# Reading a nanobody interface on CLPT1

A glutamate stands on a helix of our target, a charged side chain near a leucine, an alanine and a proline-rich loop. The target is the chloroplast Clp protease subunit CLPT1 of Arabidopsis thaliana, and the binder is a nanobody. Every structure and binding outcome here is a computer prediction, with nothing measured.

Target sequence: STVLNVPIAQPENGSSDKIPKWSARAIKSLAMGELEARKLKYPSTGTEAILMGILVEGTSTVAKFLRGNGVTLFKVRDETLSLLGKSDMYFFSPEHPPLTEPAQKAIAWAIDEKNKSDVDGELTTAYLLLGVWSQKDSAGRQILEKLGFNEDKAKEVEKSMNEDVDLSFKKQGQ

Starting nanobody: EVQLVESGGGLVQPGGSLRLSCAASGFYLFLYTLSWVRQAPGKGLEWIGRISFLGYTSYNPSLKSLVTISRDNSKNTLYLQMNSLRAEDTATYYCARGRYGDDYAMDIWGQGTTVTVSS

This is the structural model for those sequences.
């Protein structure tokens, strides 16, 4: 098959001038984020869930970059639980928890940035990570900051969208 | 402006089929849970079904065999396909946008489109 089985699949996005085609890794990262929110019994899929989804998918250049800089799945999950707890105990967790407002804005940001780009290609996981970063008060942003991600590292991710790929083990000091 | 606008309603014979459309403007439709709801004359609201931001659908069990929800993200449009229509399906049909982080609250509603199934 040439098409992934993710329900927000490329066929819906691949033909749109206004919604760019998403990379397979970006689609999987988002879907895995929803699953992480569901596993934690959260009522919604926030920027922290998207961040966890990127790390659970694990094979994108930015997932490797995050791990190389100390932003690992177990640490992000631990920080998520510390920050958000087991929220909304009076609500059951939906089977498909909807996006929070900051998560919607993160994705909208990623789409807008890709559409501004002169570079042909897909909306990659890099755009999704930077979308999370753009949401300054969101849980995903706060967790990234707590684990040492900063504007310089965000600029390194930005360079990977417009340069030859050269991100392996660029920075190892934690 | 954030809007939802339904269309495609009208008069249809029993046993017929109809596809309703719901055009979204002012926001990316795929970022939200979207629902179809109907109200028969003199009756309360009846939830038909919804589609998640990842495209998963869920339906009122009593209507599941008669309806299909789909969307076209490139047109920012939600659809409701209805088959084997009966007089009791006469209603005003609404699309609605789910509120942030809450599958059970809807913050934006369309004006509705009326379906009349003549018997």
């Amino acid at each position: 098959s040439t098409v992934l089985n993710v329900p927000i699949a490329q066929p819906e996005n691949g033909s749109s001038d206004k919604i760019p085609k998403w990379s397979a890794r970006a689609i999987k990262s988002l879907a895995m984020g929803e699953l992480e929110a569901r596993k934690l019994k959260y009522p919604s899929t926030g920027t922290e869930a998207i961040l966890m989804g990127i790390l659970v998918e694990g094979t994108s250049t930015v997932a490797k970059f995050l791990r190389g800089n100390g932003v690992t799945l177990f640490k992000v999950r631990d920080e998520t639980l510390s920050l958000l707890g087991k929220s909304d105990m009076y609500f059951f967790s939906p089977e498909h928890p909807p996006l929070t407002e900051p998560a919607q804005k993160a994705i909208a940001w990623a789409i807008d940035e890709k559409n501004k780009s002169d570079v042909d290609g897909e909306l990659t996981t890099a755009y999704l990570l930077l979308g999370v970063w753009s949401q300054k008060d969101s849980a995903g942003r706060q967790i990234l900051e707590k684990l040492g991600f900063n504007e310089d590292k965000a600029k390194e991710v930005e360079k990977s969208m417009n340069e030859d790929v050269d991100l392996s083990f660029k920075k190892q000091g934690q | 402006e954030v809007q939802l606008v339904e269309s495609g309603g009208g008069l249809v014979q029993p046993g017929g089929s109809l596809r309703l459309s719901c055009a979204a403007s002012g926001f990316y439709l795929f970022l939200y849970t979207l629902s179809w709801v109907r109200q028969a004359p003199g009756k309360g609201l009846e939830w038909i079904g919804r589609i998640s931001f990842l495209g998963y659908t869920s339906y009122n069990p009593s209507l599941k065999s008669l309806v299909t929800i789909s969307r076209d993200n490139s047109k920012n449009t939600l659809y409701l396909q209805m088959n084997s229509l009966r007089a009791e399906d006469t209603a005003t049909y609404y699309c609605a946008r789910g509120r942030y982080g809450d599958d059970y609250a809807m913050d934006i509603w369309g004006q509705g489109t009326t379906v009349t199934v003549s018997s």

Numbering is sequential along each chain, without an antibody scheme, and residues are the binder's unless marked as the target's. Each mutant is made from, and compared with, the best design so far: the parent. We begin with the binding loop CDR1 around target Gln104 and Ile111, CDR2 at the glutamate, target Glu34, and CDR3 near target Pro98.

## F53W/Y100H/Y104E

Problem: In CDR2, Phe53 touches target Leu30, Glu34, Thr45, Pro98 and Leu99. In CDR3, Tyr100 meets target Glu101 and Gln104, and Tyr104 meets target Phe92. With these mutations, does the binder hold on any differently?

Solution: Not really; predicted binding is about the same. Trp53 hydrogen-bonds to target Glu34 and the Pro97 backbone, but His100 loses target Gln104 and Glu104 has no lasting partner. Gains and losses may cancel.

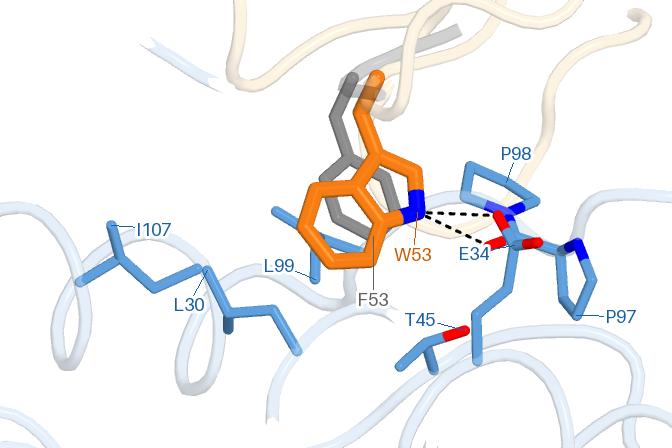
F53W near target Glu34, Pro97 and Leu99, with the old side chain gray, the new one orange and target residues blue. Only one of the repeated predictions is pictured each time, with dashes for its possible hydrogen bonds; a bond that most other predictions lack is treated as absent in the text.

## L31H/Y32P/L54I

Problem: Leu31 and Tyr32 lie against target Gln104, to which Leu31's backbone hydrogen-bonds. Leu54 covers target Leu30, Ala31 and Glu34. Is this mutant beneficial, detrimental or neutral?

Solution: Detrimental, and strongly so in the prediction. The binder cannot be placed reliably. Proline may distort CDR1, though any of the three mutations could be responsible.

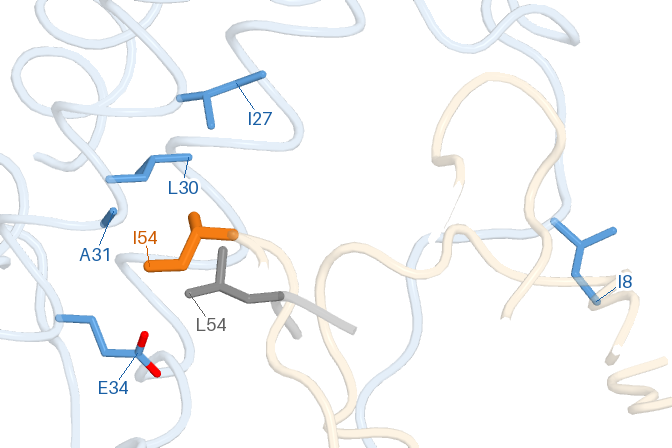
L54I beside target Leu30, Ala31 and Glu34.

## D103A/Y104H/A105V

Problem: Asp103 touches target Pro98, Tyr104 touches target Phe92, and Ala105 has no regular partner. True or false: these CDR3 mutations would favor binding.

Solution: False; predicted binding is essentially unaffected. Ala103 still reaches target Pro98, while His104 lets go of target Phe92, suggesting that this aromatic contact is dispensable.

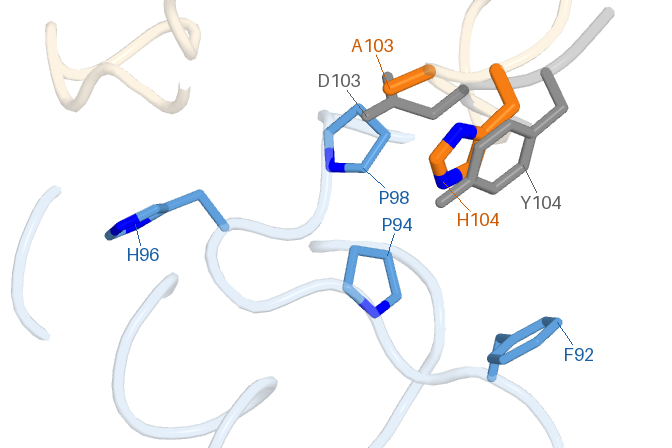
D103A/Y104H near target Phe92 and Pro98.

## Y32Q/L54H/Y56K

Problem: Tyr32 rests on target Gln104, Leu54 on the helix bearing target Glu34, and Tyr56 on target His96. Do the replacements leave affinity intact?

Solution: No, predicted affinity drops sharply, and no trustworthy arrangement emerges. Trading three packing side chains for more polar ones plausibly removes useful nonpolar surface.

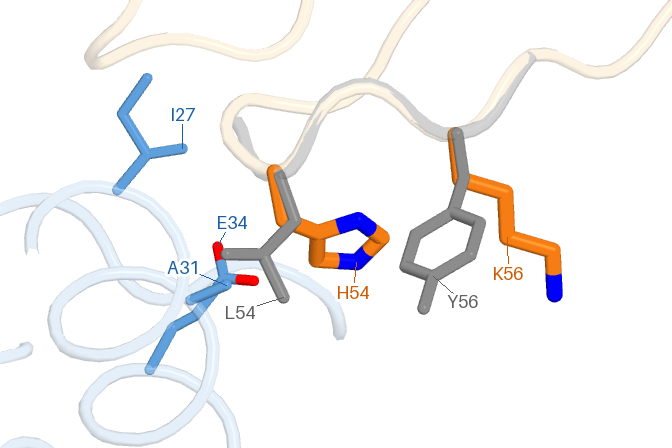
L54H/Y56K near target Ala31 and Glu34, with the parent laid onto the new pose.

## F53W/Y100A/D102H

Problem: Phe53 sits between target Glu34 and Leu99, Tyr100 meets target Glu101 and Gln104, and Asp102 grazes target Pro98. Does this mutant attach better than before?

Solution: Yes, it is predicted to attach far better, and it becomes the parent. The binder shifts, Trp53 hydrogen-bonds to target Glu34 and the Pro97 backbone, and Ala100 keeps target Glu101. Tryptophan offers a broad ring and an NH donor, which seems apt for a partly polar pocket. Yet F53W gives no net gain in our first mutant, so the accompanying CDR3 residues probably matter too.

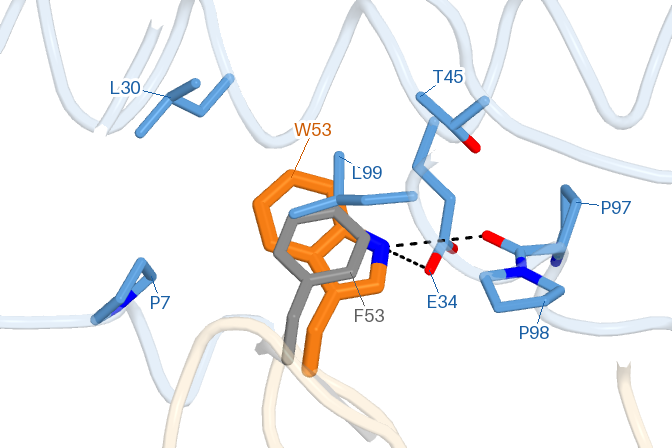
F53W among target Leu30, Glu34, Pro97 and Leu99.

## L54N/Y56L/D103F

Problem: Leu54 now touches target Ala31 and Glu34, Tyr56 target His96, and Asp103 target Pro94. Is the mutant better, worse or a tie?

Solution: Worse, by a large computed margin. In a shifted pose, Asn54 hydrogen-bonds to target Glu34 and His96 but leaves target Ala31, while Leu56 and Phe103 keep the old partners. The new bonds may not repay the cost of stripping water from polar groups.

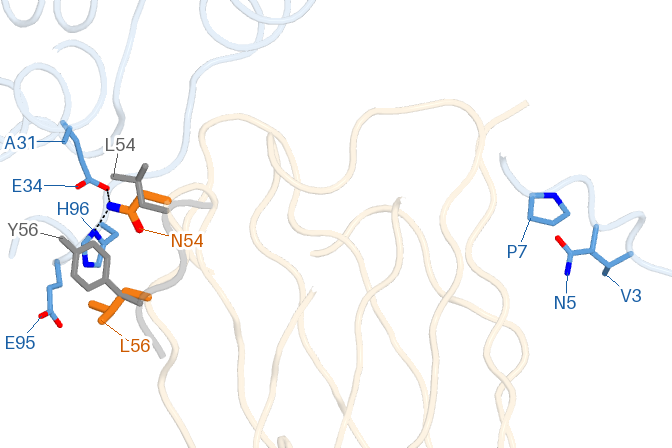
L54N/Y56L near target Ala31, Glu34 and His96.

## F30M/H102Y/D103N

Problem: In CDR1, Phe30 leans on target Ile107 and Ile111. His102 brushes target Pro98, and Asp103 meets target Pro94. If we swap all three, does the grip change?

Solution: Yes, the modelled binder holds on better, giving us a new parent. The pose adjusts: Met30 reaches target Ile19 and Trp22, Asn103 meets target Pro98, and Leu31 gains target Ala108. Flexible methionine may suit this nonpolar patch, although its contribution is not isolated.

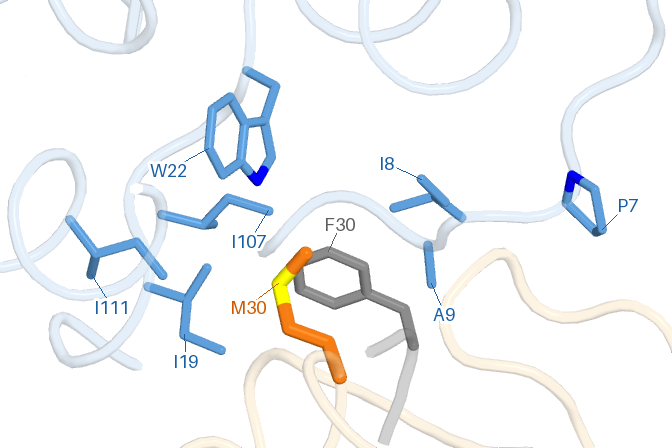
F30M among target Ile19, Trp22, Ile107 and Ile111.

## S58D/Y102H/Y104N

Problem: Ser58 in CDR2 and Tyr104 make no lasting contact, and Tyr102 skims target Pro98. Which label fits: beneficial, detrimental or neutral?

Solution: Neutral, as computed. The replacements are just as uninvolved, which probably explains the tolerance.

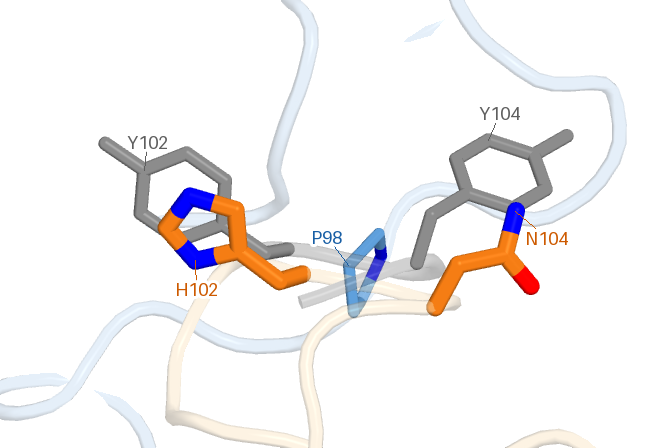
Y102H/Y104N with target Pro98.

## T33A/Y102H/M106F

Problem: Thr33 in CDR1 and Tyr102 only graze target Pro98, while Met106 in CDR3 has no stable contact. True or false: this mutant would favor binding.

Solution: False; expected binding hardly moves. Ala33 loses its faint contact, His102 keeps one and Phe106 gains none, so little seems to be at stake.

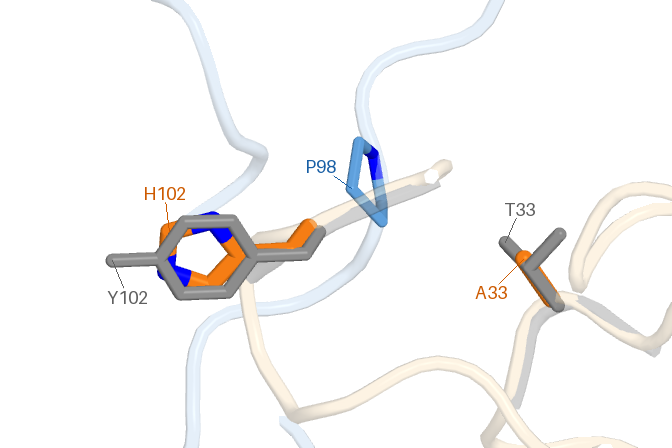
T33A/Y102H with target Pro98.

## T33A/L34M/Y102H

Problem: We repeat the two mutations near target Pro98 and also change Leu34, a CDR1 residue with no target partner. Does affinity stay intact?

Solution: Yes, predicted affinity is intact despite a shift in pose. Met34 also stays out of the interface, apparently a conservative nonpolar exchange.

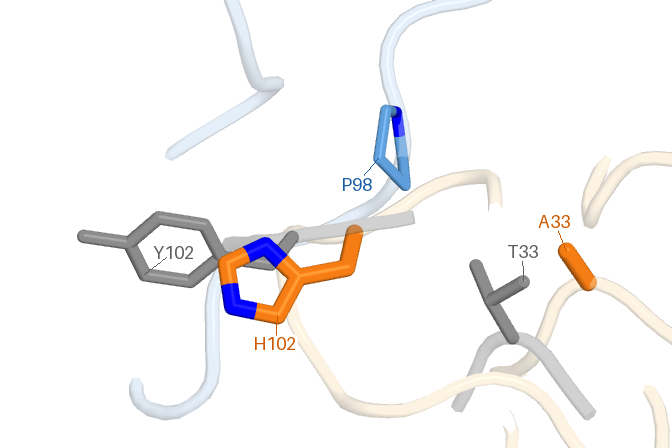
T33A/Y102H shown alongside target Pro98.

## W53I/L54V/N103W

Problem: Trp53 bonds to target Glu34 and Pro97, Leu54 covers target Leu30, Ala31 and Glu34, and Asn103 touches target Pro98. Would you say this mutant attaches better?

Solution: No, it is predicted to attach far less well. Ile53 retains target Leu30 and Leu99 but neither hydrogen bond, Val54 loses target Glu34, and Trp103 lies on target Pro94 and His96. The smaller, branched CDR2 side chains probably underfill the site.

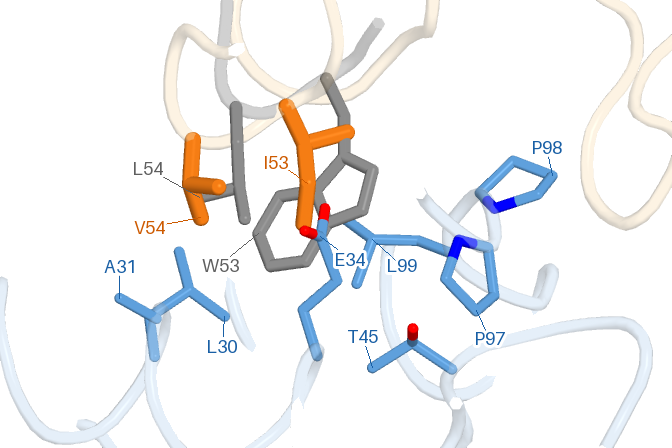
W53I/L54V among target Leu30, Ala31, Glu34 and Leu99.

## S58D/G98A/M106F

Problem: Ser58 in CDR2 and Gly98 and Met106 in CDR3 all lack persistent target contacts. How would you tag the mutant: better, worse or tie?

Solution: Better, though only slightly in the prediction, and it becomes the parent. None of the new residues engages the target, so contacts do not explain the gain.

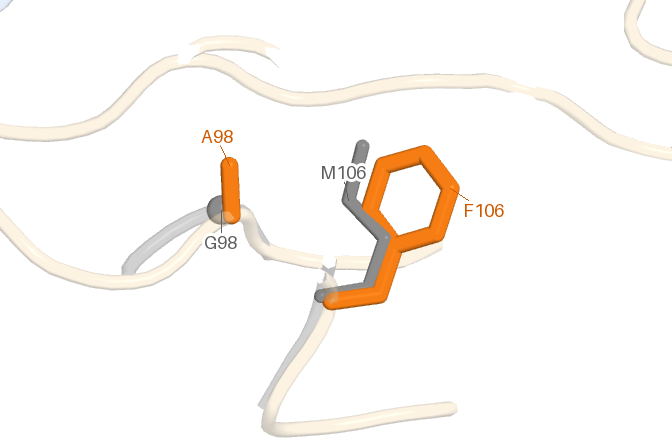
G98A/M106F with the parent laid onto the new pose and no target residue close enough to draw.

## M30L/W53F/N103D

Problem: Met30 touches target Ile19 and Trp22, Trp53 bridges target Glu34 and Pro97, and Asn103 meets target Pro98. Does the mutant hold on any differently?

Solution: Yes, it is predicted to lose some hold. Leu30 misses target Trp22, and Phe53 keeps only packing against target Glu34 and Leu99, while Asp103 retains target Pro98. Losing tryptophan's hydrogen bonds is a likely contributor.

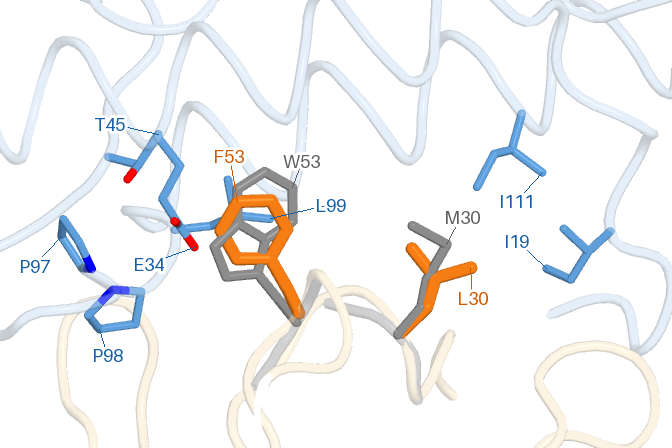
M30L/W53F near target Ile19, Glu34 and Pro97.

## R99K/Y104N/A105I

Problem: Arg99, Tyr104 and Ala105 lie in CDR3 without consistently touching the target. Choose one label: beneficial, detrimental or neutral.

Solution: Neutral, by prediction. The new side chains find no partners either, suggesting that these positions accept some variety.

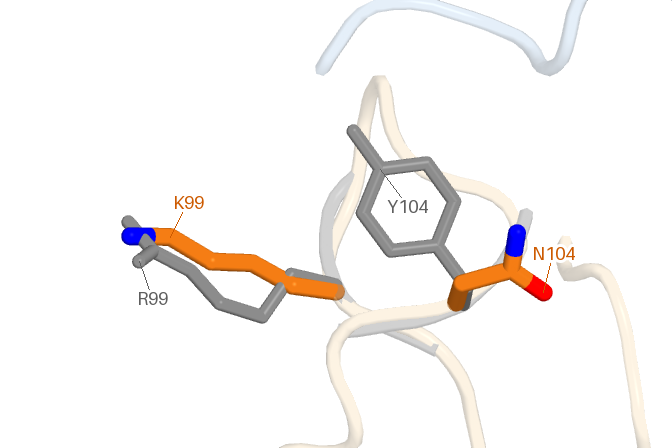
R99K/Y104N with the parent overlaid on the new pose and no target residue within drawing range.

## F27N/Y28Q/I108H

Problem: Tyr28 in CDR1 lies against target Ile19, Ala108 and Ile111 and hydrogen-bonds to target Asp112. Phe27 and Ile108 have no regular partners. True or false: these mutations would favor binding.

Solution: False; they are expected to disfavor it. The binder shifts, and Gln28 trades all those contacts for target Pro11. Glutamine can donate a hydrogen bond but probably cannot replace the ring's packing. The other mutations may also disturb the loops.

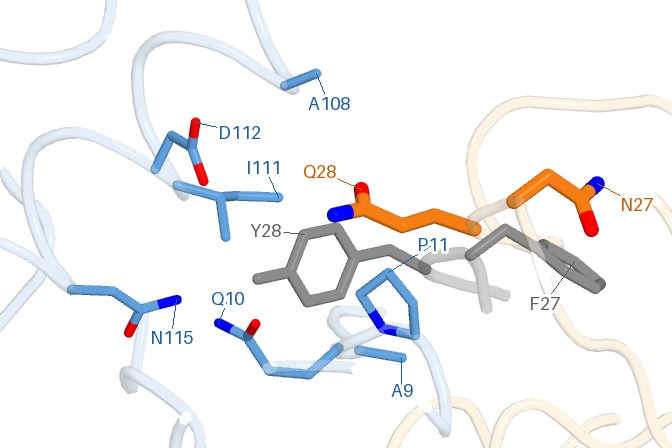
F27N/Y28Q near target Pro11, Ile111 and Asp112.

## R99K/N103A/A105I

Problem: Of these three CDR3 residues, only Asn103 has a steady partner, target Pro98. Is affinity preserved?

Solution: No, computed affinity drops. The pose moves and Ala103 scarcely reaches target Pro98. Since R99K/A105I is tolerated alongside Y104N, suspicion falls on N103A. Alanine is tolerated here in a mutant of the starting design, however, so any preference seems to depend on context.

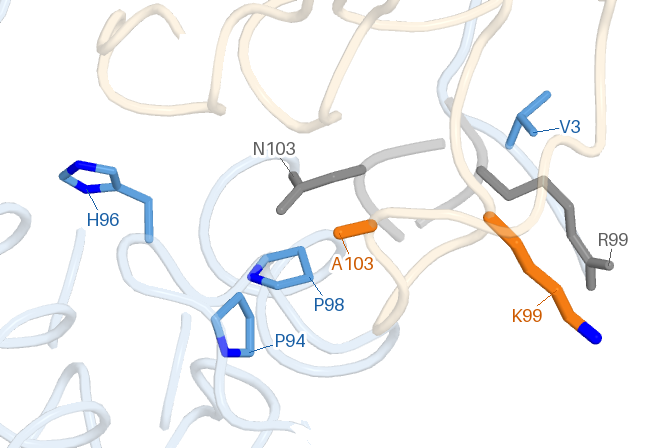
R99K/N103A near target Pro94, His96 and Pro98.

## M30F/W53F/N103E

Problem: Met30 rests on target Ile19 and Trp22, Trp53 bonds to target Glu34 and Pro97, and Asn103 touches target Pro98. With both original phenylalanines back and a glutamate at 103, does the binder attach better?

Solution: No, modelled attachment weakens. Phe30 regains target Ile107 and Ile111 but loses target Trp22, Phe53 lacks both hydrogen bonds, and Glu103 touches target Pro94 and Pro98. The added packing apparently cannot cover the losses.

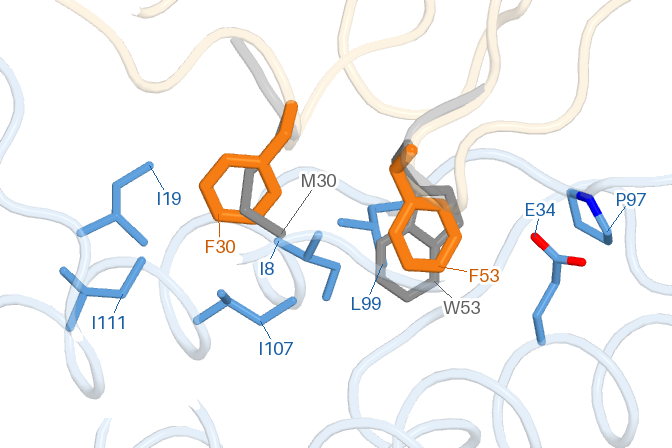
M30F/W53F near target Ile19, Glu34 and Ile111, with the parent laid onto the new pose.

## T33V/D58Y/R99K

Problem: Thr33 brushes target Pro98, while Asp58 and Arg99 have no lasting contacts. Better, worse or tie?

Solution: A predicted tie. Tyr58 hydrogen-bonds to target Glu95 and His96, but as the binder shifts, Trp53 loses target Pro98 and Leu54 loses target Ala31. A gain at the rim may be offset at the center.

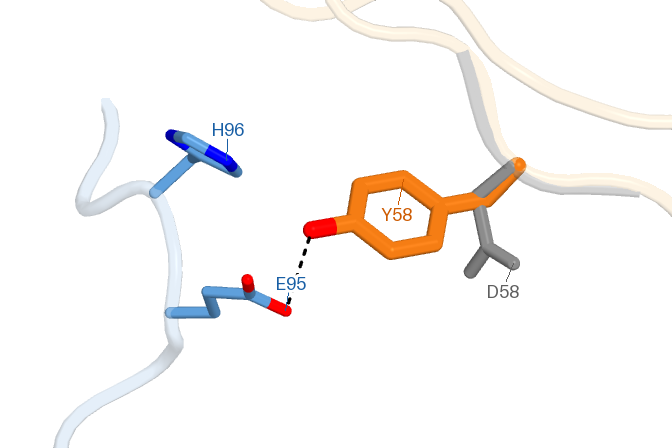
D58Y beside target Glu95 and His96, with the parent overlaid on the new pose.

## W53F/Y102N/N103E

Problem: Trp53 spans target Leu30, Glu34, Thr45 and Pro97 to Leu99. Asn103 touches target Pro98, which Tyr102 merely skims. Do these swaps change the binder's hold?

Solution: Yes, its predicted hold loosens. Phe53 gives up both hydrogen bonds along with target Leu30 and Pro98, and Glu103 moves to target Pro94. Tryptophan again looks valuable, but every W53F mutant also has an acid at 103, so we cannot separate the two effects.

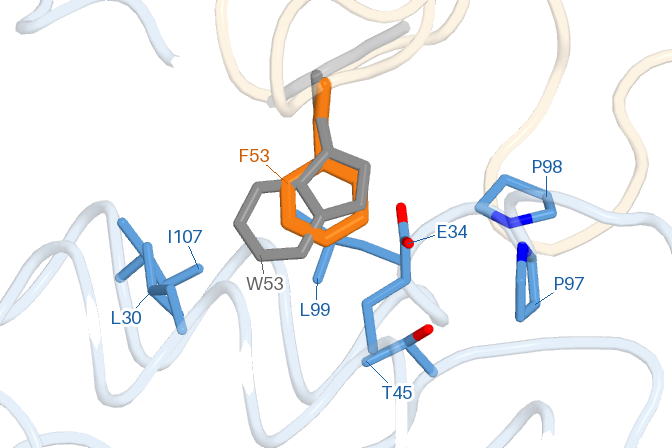
W53F among target Glu34, Thr45, Pro97 and Leu99.

## What CLPT1 asks of a binder

The best design carries F30M/F53W/S58D/G98A/Y100A/D102Y/D103N/M106F. Its interface is confidently modelled, and it is predicted to bind far better than the start.

Final sequence: EVQLVESGGGLVQPGGSLRLSCAASGFYLMLYTLSWVRQAPGKGLEWIGRISWLGYTDYNPSLKSLVTISRDNSKNTLYLQMNSLRAEDTATYYCARARAGYNYAFDIWGQGTTVTVSS

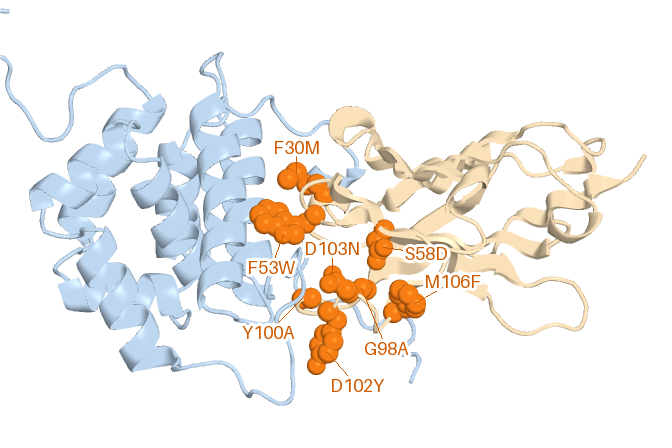
The final complex, with the target pale blue, the binder pale orange and side chains that differ from the start as orange spheres.

In CDR2, the predictions favor tryptophan at 53, packing against target Leu30 and Leu99 while hydrogen-bonding to target Glu34 and the Pro97 backbone. Beside it they favor Leu54 against target Ala31 and Tyr56 against target His96.

In CDR1, they favor an aromatic donor, Tyr28, at target Ile111 and Asp112, and flexible, nonpolar Met30 at target Ile19 and Trp22, with Leu31 and Tyr32 around target Gln104. In CDR3, the favored arrangement has small Ala100 at target Glu101, a backbone hydrogen bond from Gly101 to target Leu99, and neutral Asn103 at target Pro98. Positions 58, 102 and 104 tolerate variety.

Because the mutations come in groups, these preferences remain inferences. The predictions argue against shrinking 53, putting polar or beta-branched residues at 54, removing the rings at 28 and 32, and accepting new peripheral contacts at the expense of central packing.